A phenylalanine on a helix of the target, a DUF4038 domain-containing protein, marked the site where this nanobody sat, with a tryptophan, leucines and charged side chains nearby. All structures and effects on binding here came from computation, not experiment.

Target: MGLDMYAYAAANEKQYEEYWNNGEYDPDTKDYVNTAVRKPKELAYWRKHPNLHGWFRQEWESQGNTGDFNGDQLEITWDMLDRLEQVVVNGELPGTSGFFFGDGADDYYRKQDLEFVKQARAELFLGLRVFYNSSW

Starting nanobody: QVQLVESGGGLVQAGGTLKLSCAASGSIDSILGMAWYRQAPGKQRELVASITDDGRIIYADSVKGRFTISKDNAENTLYLRMNSLKPEDTAVYYCKALIEGRASDQLYWGQGTQVTVSS

Computed backbone of the complex, before any changes:
Amino acid sequence: MGLDMYAYAAANEKQYEEYWNNGEYDPDTKDYVNTAVRKPKELAYWRKHPNLHGWFRQEWESQGNTGDFNGDQLEITWDMLDRLEQVVVNGELPGTSGFFFGDGADDYYRKQDLEFVKQARAELFLGLRVFYNSSW
Amino acid sequence: QVQLVESGGGLVQAGGTLKLSCAASGSIDSILGMAWYRQAPGKQRELVASITDDGRIIYADSVKGRFTISKDNAENTLYLRMNSLKPEDTAVYYCKALIEGRASDQLYWGQGTQVTVSS
């Protein structure tokens, strides 16, 4: 149904999978919950932000990874956030579909992207780890 | 343009108590988080405790139940109350702050204060 993108803070790289893969169905919420593993803190959600997804893919591939980058977890570091912030501020996200949105689309996502950077830095500072994932 | 100054270190016997302070001064818009780190001789600097502006706290496992981090927002001062001190707690203790900046948020370190715990 399209590109869903999310970022979260967790204690380790396995917490997300352990929370969602081993949860129990709750008929009241019609969703899965896990009382044994803490839910990762959601930092951001984007729907169809392919320029940002493309930037994350480039980072993921630069670490020697290969594949579709679909359901593949990427850890976000302080250095990556510094570089992402510069790219977002300067309007330099990869332009795989950025032309469609032009300057107006850049402004719309810029605030959301910078808010993610701010929240992610706070989590890293606190001592947690930050991850990005997607499904499409 | 921001300075962090630690105080309250010293020599204490095992089982004793110390309270560290870290005062932040300078051009400060907003403190997004503060933390205590420590570095023993020949070891890497390690996180002891951290606190964010929304009040979340993390402790290193080695200090849980013995150390308490707190802050005074009006005075931009971070505290670390250290109880039941052990010789293994001997280190230089550093204050670290994440402070909102004009271009991007910035990390600052203090100069450190020595804590020595004798057996």
């Amino acid at each position: 149904m399209g590109l869903d993108m999310y970022a979260y803070a967790a204690a380790n790289e396995k917490q997300y999978e352990e929370y969602w893969n081993n949860g129990e169905y709750d008929p009241d919420t019609k969703d899965y919950v896990n009382t044994a593993v803490r839910k990762p803190k959601e930092l951001a959600y984007w729907r169809k932000h392919p320029n940002l997804h493309g930037w994350f893919r480039q980072e993921w591939e630069s670490q020697g990874n290969t594949g579709d980058f679909n359901g593949d977890q990427l850890e976000i570091t302080w250095d990556m956030l510094d570089r992402l912030e510069q790219v977002v501020v300067n309007g330099e996200l990869p332009g795989t579909s950025g032309f469609f949105f032009g300057d107006g689309a850049d402004d719309y996502y810029r605030k959301q992207d910078l808010e993610f950077v701010k929240q992610a830095r706070a989590e890293l500072f606190l001592g947690l780890r930050v991850f990005y994932n997607s499904s499409w | 343009q921001v300075q962090l100054v630690e105080s309250g270190g010293g020599l204490v016997q095992a089982g004793g108590t110390l309270k560290l302070s870290c005062a932040a001064s300078g051009s400060i818009d907003s403190i997004l988080g503060m933390a205590w780190y420590r570095q023993a001789p020949g070891k890497q600097r390690e996180l002891v405790a951290s606190i964010t502006d929304d009040g979340r706290i993390i402790y290193a496992d080695s200090v849980k139940g013995r150390f308490t981090i707190s802050k005074d927002n009006a005075e931009n001062t971070l505290y670390l109350r250290m109880n039941s001190l052990k010789p293994e707690d001997t280190a230089v203790y550093y204050c670290k702050a994440l402070i909102e900046g004009r271009a991007s948020d910035q990390l600052y370190w203090g100069q450190g204060t020595q804590v020595t715990v004798s057996s």

Numbering runs sequentially along each chain, not by an antibody scheme. Initially, the binder's CDR3 covered target Phe125 and Trp78, while CDR2 gathered around target Leu126. Every mutation was made in the binder.

## Trial 1: Positions 50, 51 and 100

Methionine went in place of Ser50, valine of Ile51 and aspartate of Glu100. Ser50 had hydrogen-bonded to the backbone of target Leu126, Ile51 had grazed the site, and Glu100 had paired with target Lys118. Predicted affinity decreased sharply. No reliable pose emerged, so the cause stayed uncertain, though methionine cannot replace serine's hydroxyl.

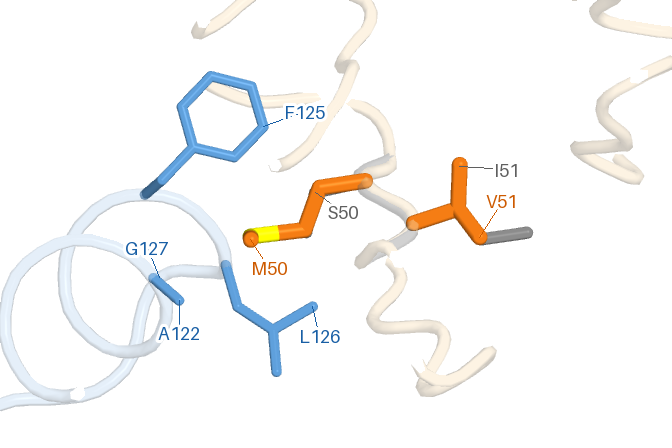
Methionine and valine in place of Ser50 and Ile51, overlaid on the earlier pose (old side chains gray, new orange), near target Phe125 and Leu126 (blue). Only one of the repeated predictions is pictured each time, with dashes for its possible hydrogen bonds; the text counts only contacts that most of the models share.

## Trial 2: Positions 54, 58 and 98

This trial put glutamate in place of Asp54, leucine of Ile58 and phenylalanine of Leu98. On the target, Asp54 had brushed Lys41, Ile58 had touched Leu126 and Leu128, and Leu98 had met Trp78 and Phe125. The design was predicted to bind better and became the current lead. Leu58 added target Gly127, and Phe98 added target Arg121 and Ala122, although Glu100 lost its salt bridge. Broader packing may have helped, but no mutation was isolated.

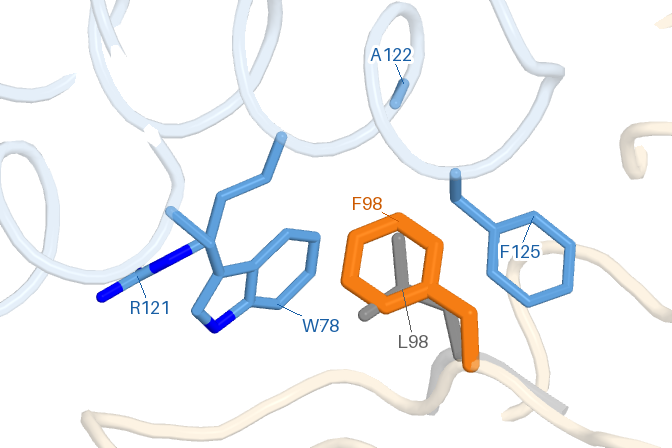
Phenylalanine in place of Leu98, with target Trp78, Arg121, Ala122 and Phe125.

## Trial 3: Positions 58, 98 and 101

Valine in place of Leu58 and leucine in place of Phe98 revisited those packing positions, alongside arginine in place of Gly101, which had skimmed target Glu85 and Arg121. The set was predicted to be harmful. Val58 kept only target Leu126, and Leu98 only target Trp78 and Phe125, so reduced packing was a possible cause.

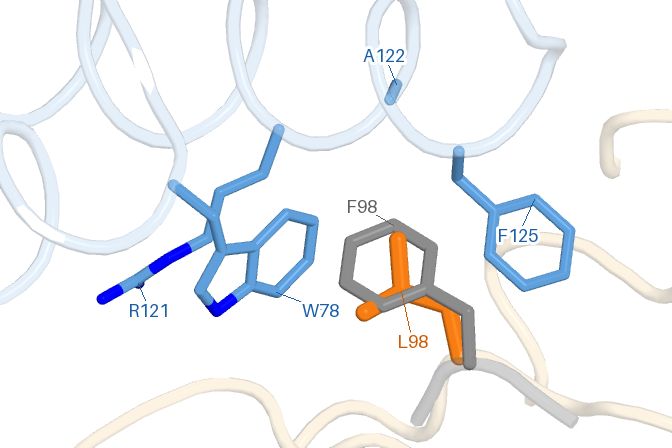
Leucine in place of Phe98, with target Trp78 and Phe125.

## Trial 4: Positions 98, 103 and 104

Glycine went in place of both Phe98 and Ser104, and leucine in place of Ala103. Only Phe98 had been well engaged, around target Trp78 and Phe125. Predicted affinity decreased greatly. Gly98 scarcely reached Phe125, probably leaving a gap over the aromatic rings.

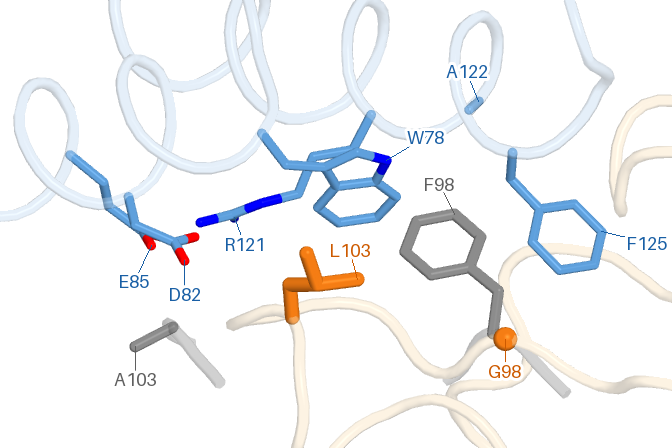
Glycine and leucine in place of Phe98 and Ala103, with target Trp78, Asp82 and Phe125.

## Trial 5: Positions 34, 57 and 102

Tyrosine went in place of Met34 and Arg102, and methionine in place of Ile57. Arg102 had formed a salt bridge with target Glu85; the others had hardly touched the target. Predicted affinity was essentially unchanged, and the current lead stayed. Tyr102 still leaned on Glu85, suggesting that the charge pair was dispensable.

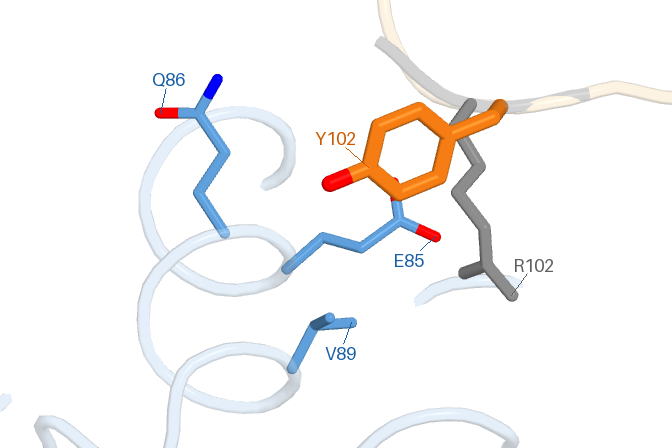
Tyrosine in place of Arg102, with target Glu85, Gln86 and Val89.

## Trial 6: Positions 52, 53 and 105

Next came isoleucine in place of Thr52, serine of Asp53 and glutamine of Asp105. Thr52 had rested on target Leu126, while neither aspartate had a steady partner. Predicted affinity increased, making this the current lead. Ile52 stayed on Leu126, and the other two remained unengaged. A more hydrophobic neighbour for Leu126 may have helped, as may shedding negative charge.

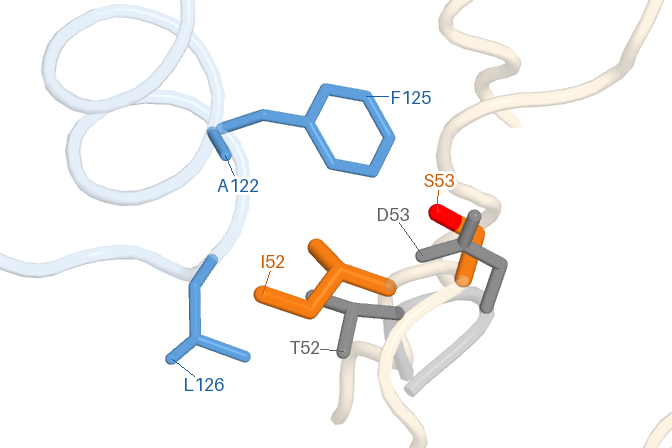
Isoleucine and serine in place of Thr52 and Asp53, with target Ala122, Phe125 and Leu126.

## Trial 7: Positions 33, 98 and 107

Methionine went in place of Gly33, glutamine of Phe98 and tryptophan of Leu107. Gly33 had grazed target Phe125, and the others had covered it and target Trp78. The variant was predicted to bind far worse. All the new side chains made contact, but the binder shifted and Ser50 lost its hydrogen bond. Added bulk may have displaced it, and polar glutamine probably suited the rings poorly.

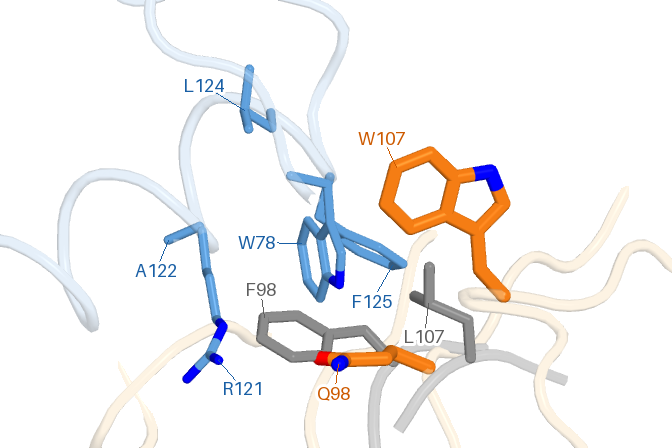
Glutamine and tryptophan in place of Phe98 and Leu107, with target Trp78, Leu124 and Phe125.

## Trial 8: Positions 52, 56 and 58

Tryptophan was tried in place of Ile52, Arg56 and Leu58. All had touched target Leu126, and Arg56 had paired with target Glu123. A large decrease in predicted affinity followed. There was no dependable pose, perhaps because so many large rings could not fit around one leucine.

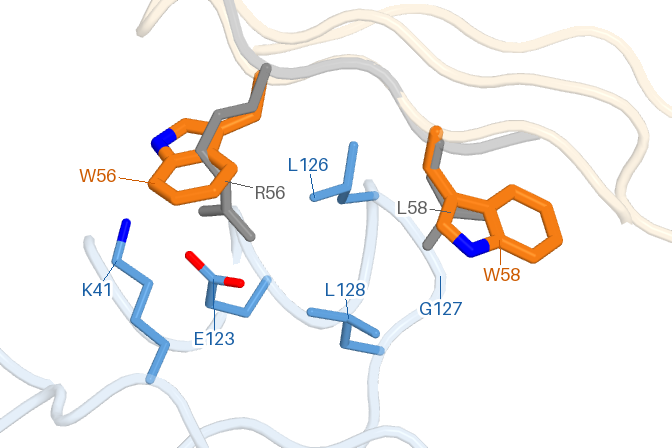
Tryptophans in place of Arg56 and Leu58, overlaid on the earlier pose near target Glu123, Leu126 and Leu128.

## Trial 9: Positions 50, 52 and 96

Arginine went in place of Ser50 and valine in place of Ile52, both against target Leu126, with isoleucine in place of Lys96, against target Phe125. Together they were predicted to be very harmful. The binder could not be placed confidently; arginine may have been too long for serine's space.

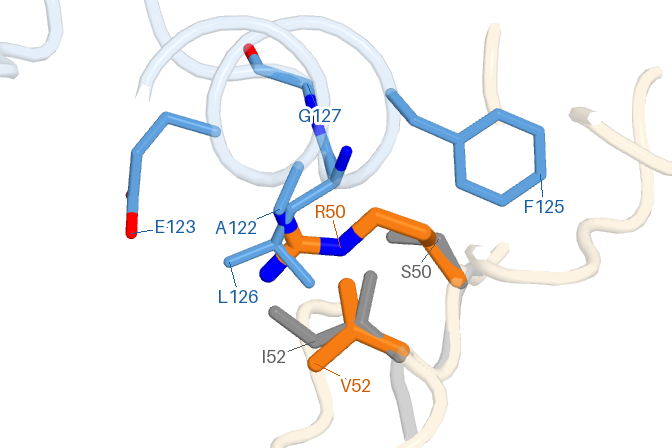
Arginine and valine in place of Ser50 and Ile52, overlaid on the earlier pose near target Phe125 and Leu126.

## Trial 10: Position 50

The sole mutation was isoleucine in place of Ser50, the hydrogen-bond partner of the target's Leu126 backbone. Predicted affinity decreased steeply. Ile50 touched target Phe125 and Leu126, but the bond was gone, binder Ala35 left Phe125, and binder Leu58 left target Leu128. The position apparently needed serine's small size, its hydroxyl, or both.

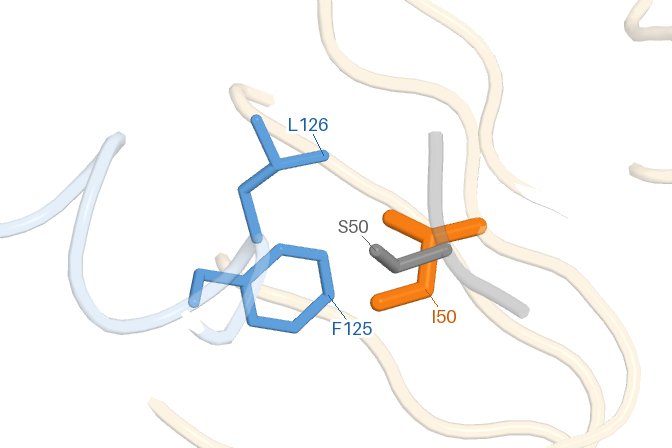
Isoleucine in place of Ser50, with target Phe125 and Leu126.

## Trial 11: Positions 33, 35 and 50

This trial put valine in place of Gly33, threonine of Ala35 and arginine of Ser50. Gly33 had brushed target Phe125, Ala35 had pressed on it, and Ser50 had held target Leu126. The design was predicted to bind much worse. No trustworthy pose resulted. Losing serine could have sufficed, though crowding at Phe125 was also possible.

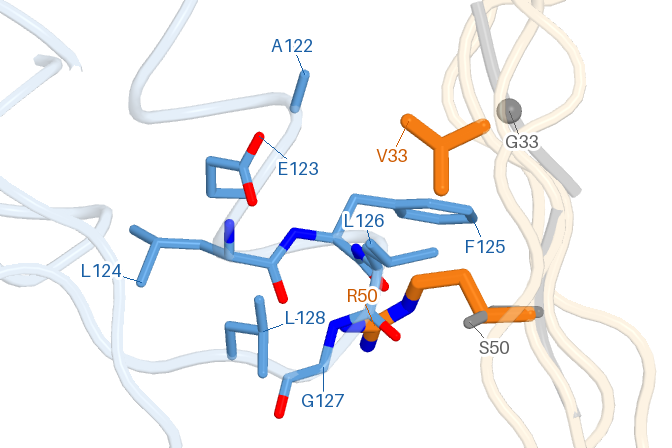
Arginine and valine in place of Ser50 and Gly33, overlaid on the earlier pose near target Phe125 and Leu126.

## Trial 12: Positions 33, 57 and 107

Lysine went in place of Gly33, and phenylalanine in place of Ile57 and Leu107. Only Leu107 had made substantial contact, with target Trp78 and Phe125. Predicted affinity decreased heavily. Without a credible pose, contacts offered no explanation, although trial 7 had also enlarged positions 33 and 107.

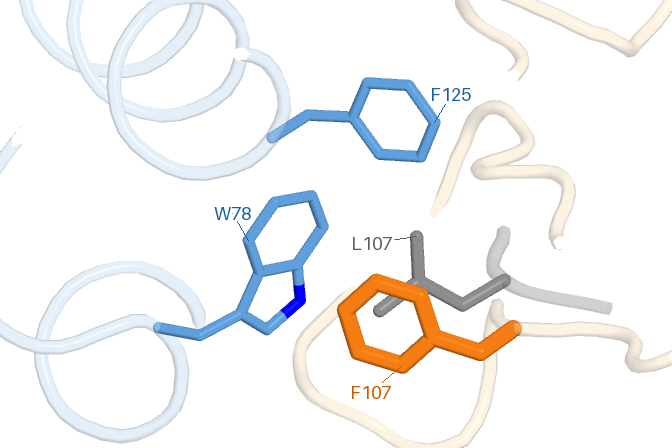
Phenylalanine in place of Leu107, overlaid on the earlier pose near target Trp78 and Phe125.

## Trial 13: Position 98

Leucine was tried alone in place of Phe98, which had touched target Trp78, Arg121, Ala122 and Phe125. It was predicted to be helpful, and this design became the current lead. Leu98 kept all those partners, binder Leu32 and Glu100 engaged target Lys118, and binder Ser104 hydrogen-bonded to target Glu85. The smaller side chain may have let the loops settle. In hindsight, the other mutations probably drove trials 2 and 3, though the backgrounds differed.

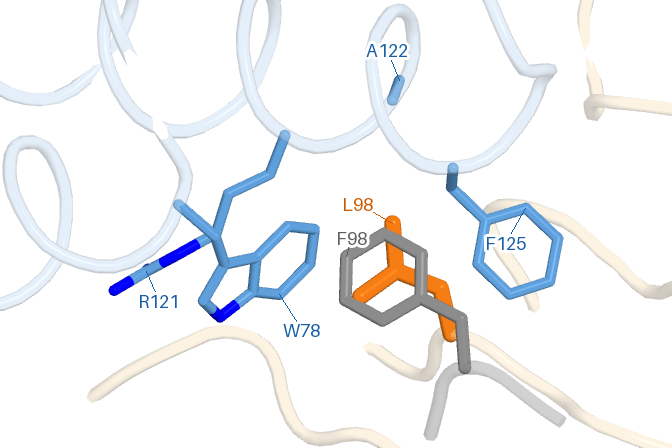
Leucine in place of Phe98, with target Trp78, Arg121, Ala122 and Phe125.

## Trial 14: Positions 50, 56 and 100

Methionine went in place of Ser50, asparagine of Arg56 and histidine of Glu100, whose polar partners had been target Leu126, Glu123 and Lys118, respectively. The combination was predicted to be severely harmful. The pose moved, those bonds vanished, and binder Ile52 slid from Leu126 to target Trp78 and Arg121. The lost bonds had probably kept the binder in register.

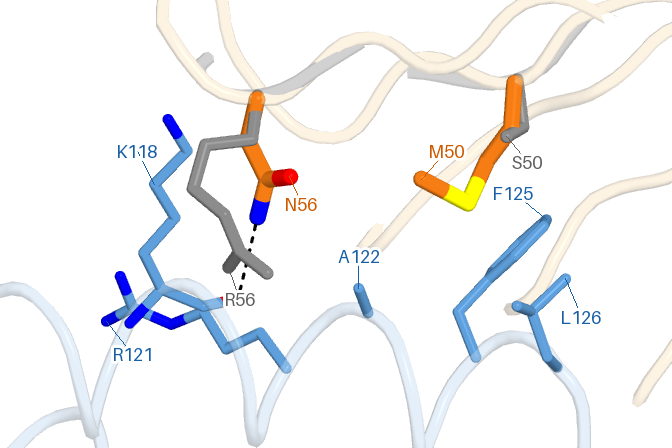
Asparagine and methionine in place of Arg56 and Ser50, with the old binder overlaid on the new pose near target Lys118, Phe125 and Leu126.

## Trial 15: Positions 54, 105 and 106

Aspartate went in place of Glu54, leucine of Gln105 and tyrosine of the unengaged Gln106. Glu54 had paired with target Lys41, and Gln105 had hydrogen-bonded to target Arg121. The variant was predicted to bind worse. Both interactions disappeared, as did binder Ser104's bond to Arg121, and Leu105's packing seemingly failed to compensate.

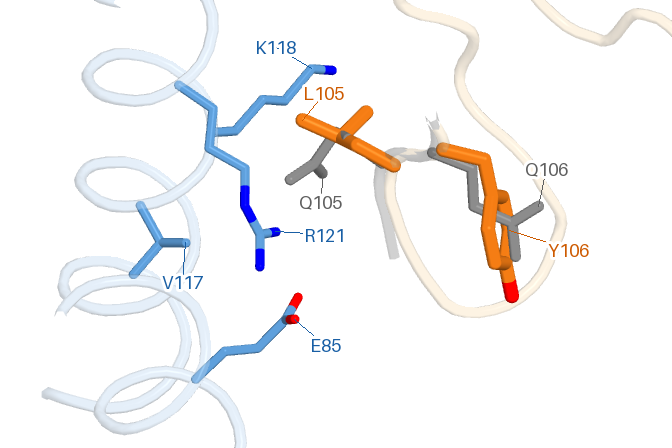
Leucine and tyrosine in place of Gln105 and Gln106, with target Lys118 and Arg121.

## Trial 16: Positions 56, 104 and 107

Histidine went in place of Arg56, phenylalanine of Ser104 and isoleucine of Leu107. On the target, Arg56 had paired with Glu123, Ser104 had bonded to Glu85 and Arg121, and Leu107 had covered Trp78 and Phe125. Predicted affinity decreased drastically. No convincing pose remained, leaving lost polar bonds as only a plausible cause.

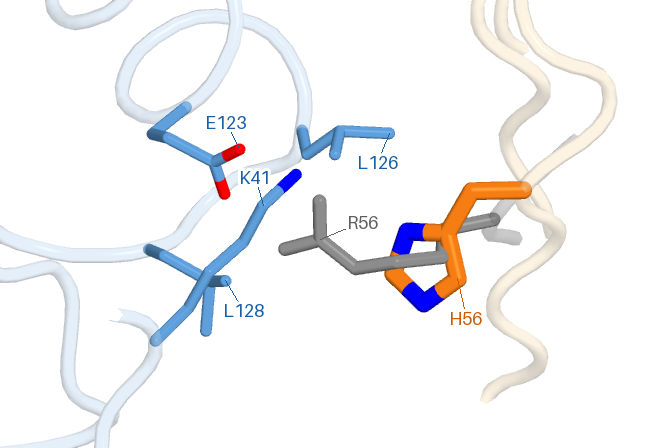
Histidine in place of Arg56, with target Lys41, Glu123 and Leu126.

## What the predictions favored

The best design came from trial 13 and was predicted, with a confidently modelled interface, to bind far better than the start. Its net changes were Ile52, Ser53, Glu54, Leu58 and Gln105.

Final nanobody: QVQLVESGGGLVQAGGTLKLSCAASGSIDSILGMAWYRQAPGKQRELVASIISEGRILYADSVKGRFTISKDNAENTLYLRMNSLKPEDTAVYYCKALIEGRASQQLYWGQGTQVTVSS

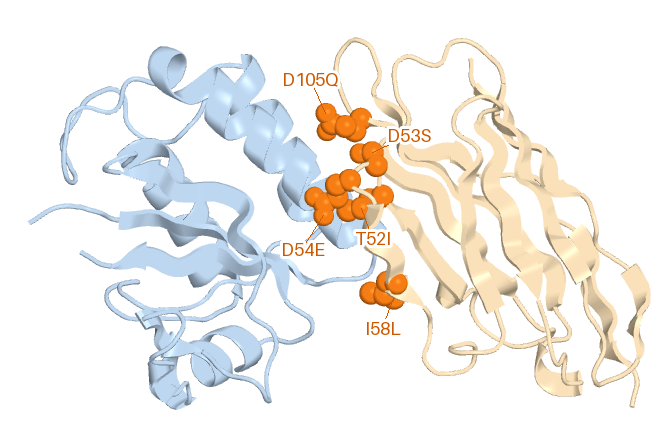
The final complex, with the target pale blue, the binder pale orange and side chains differing from the start as orange spheres.

The predictions favored medium-sized hydrophobic side chains at the centre: binder Leu98 and Leu107 over target Trp78 and Phe125, and binder Ile52 and Leu58 around target Leu126. Single mutations supported only serine at 50 and leucine at 98; the other preferences rested on grouped changes.

Around that centre, they favored polar partners: binder Glu54, Arg56 and Glu100 opposite target Lys41, Glu123 and Lys118, and binder Ser104 and Gln105 bonding to target Arg121. They disfavored every replacement tried for Ser50, as well as combinations that put glycine or glutamine at 98, crowded CDR2 with tryptophans, or enlarged positions 33 and 107 beside the target's Phe125.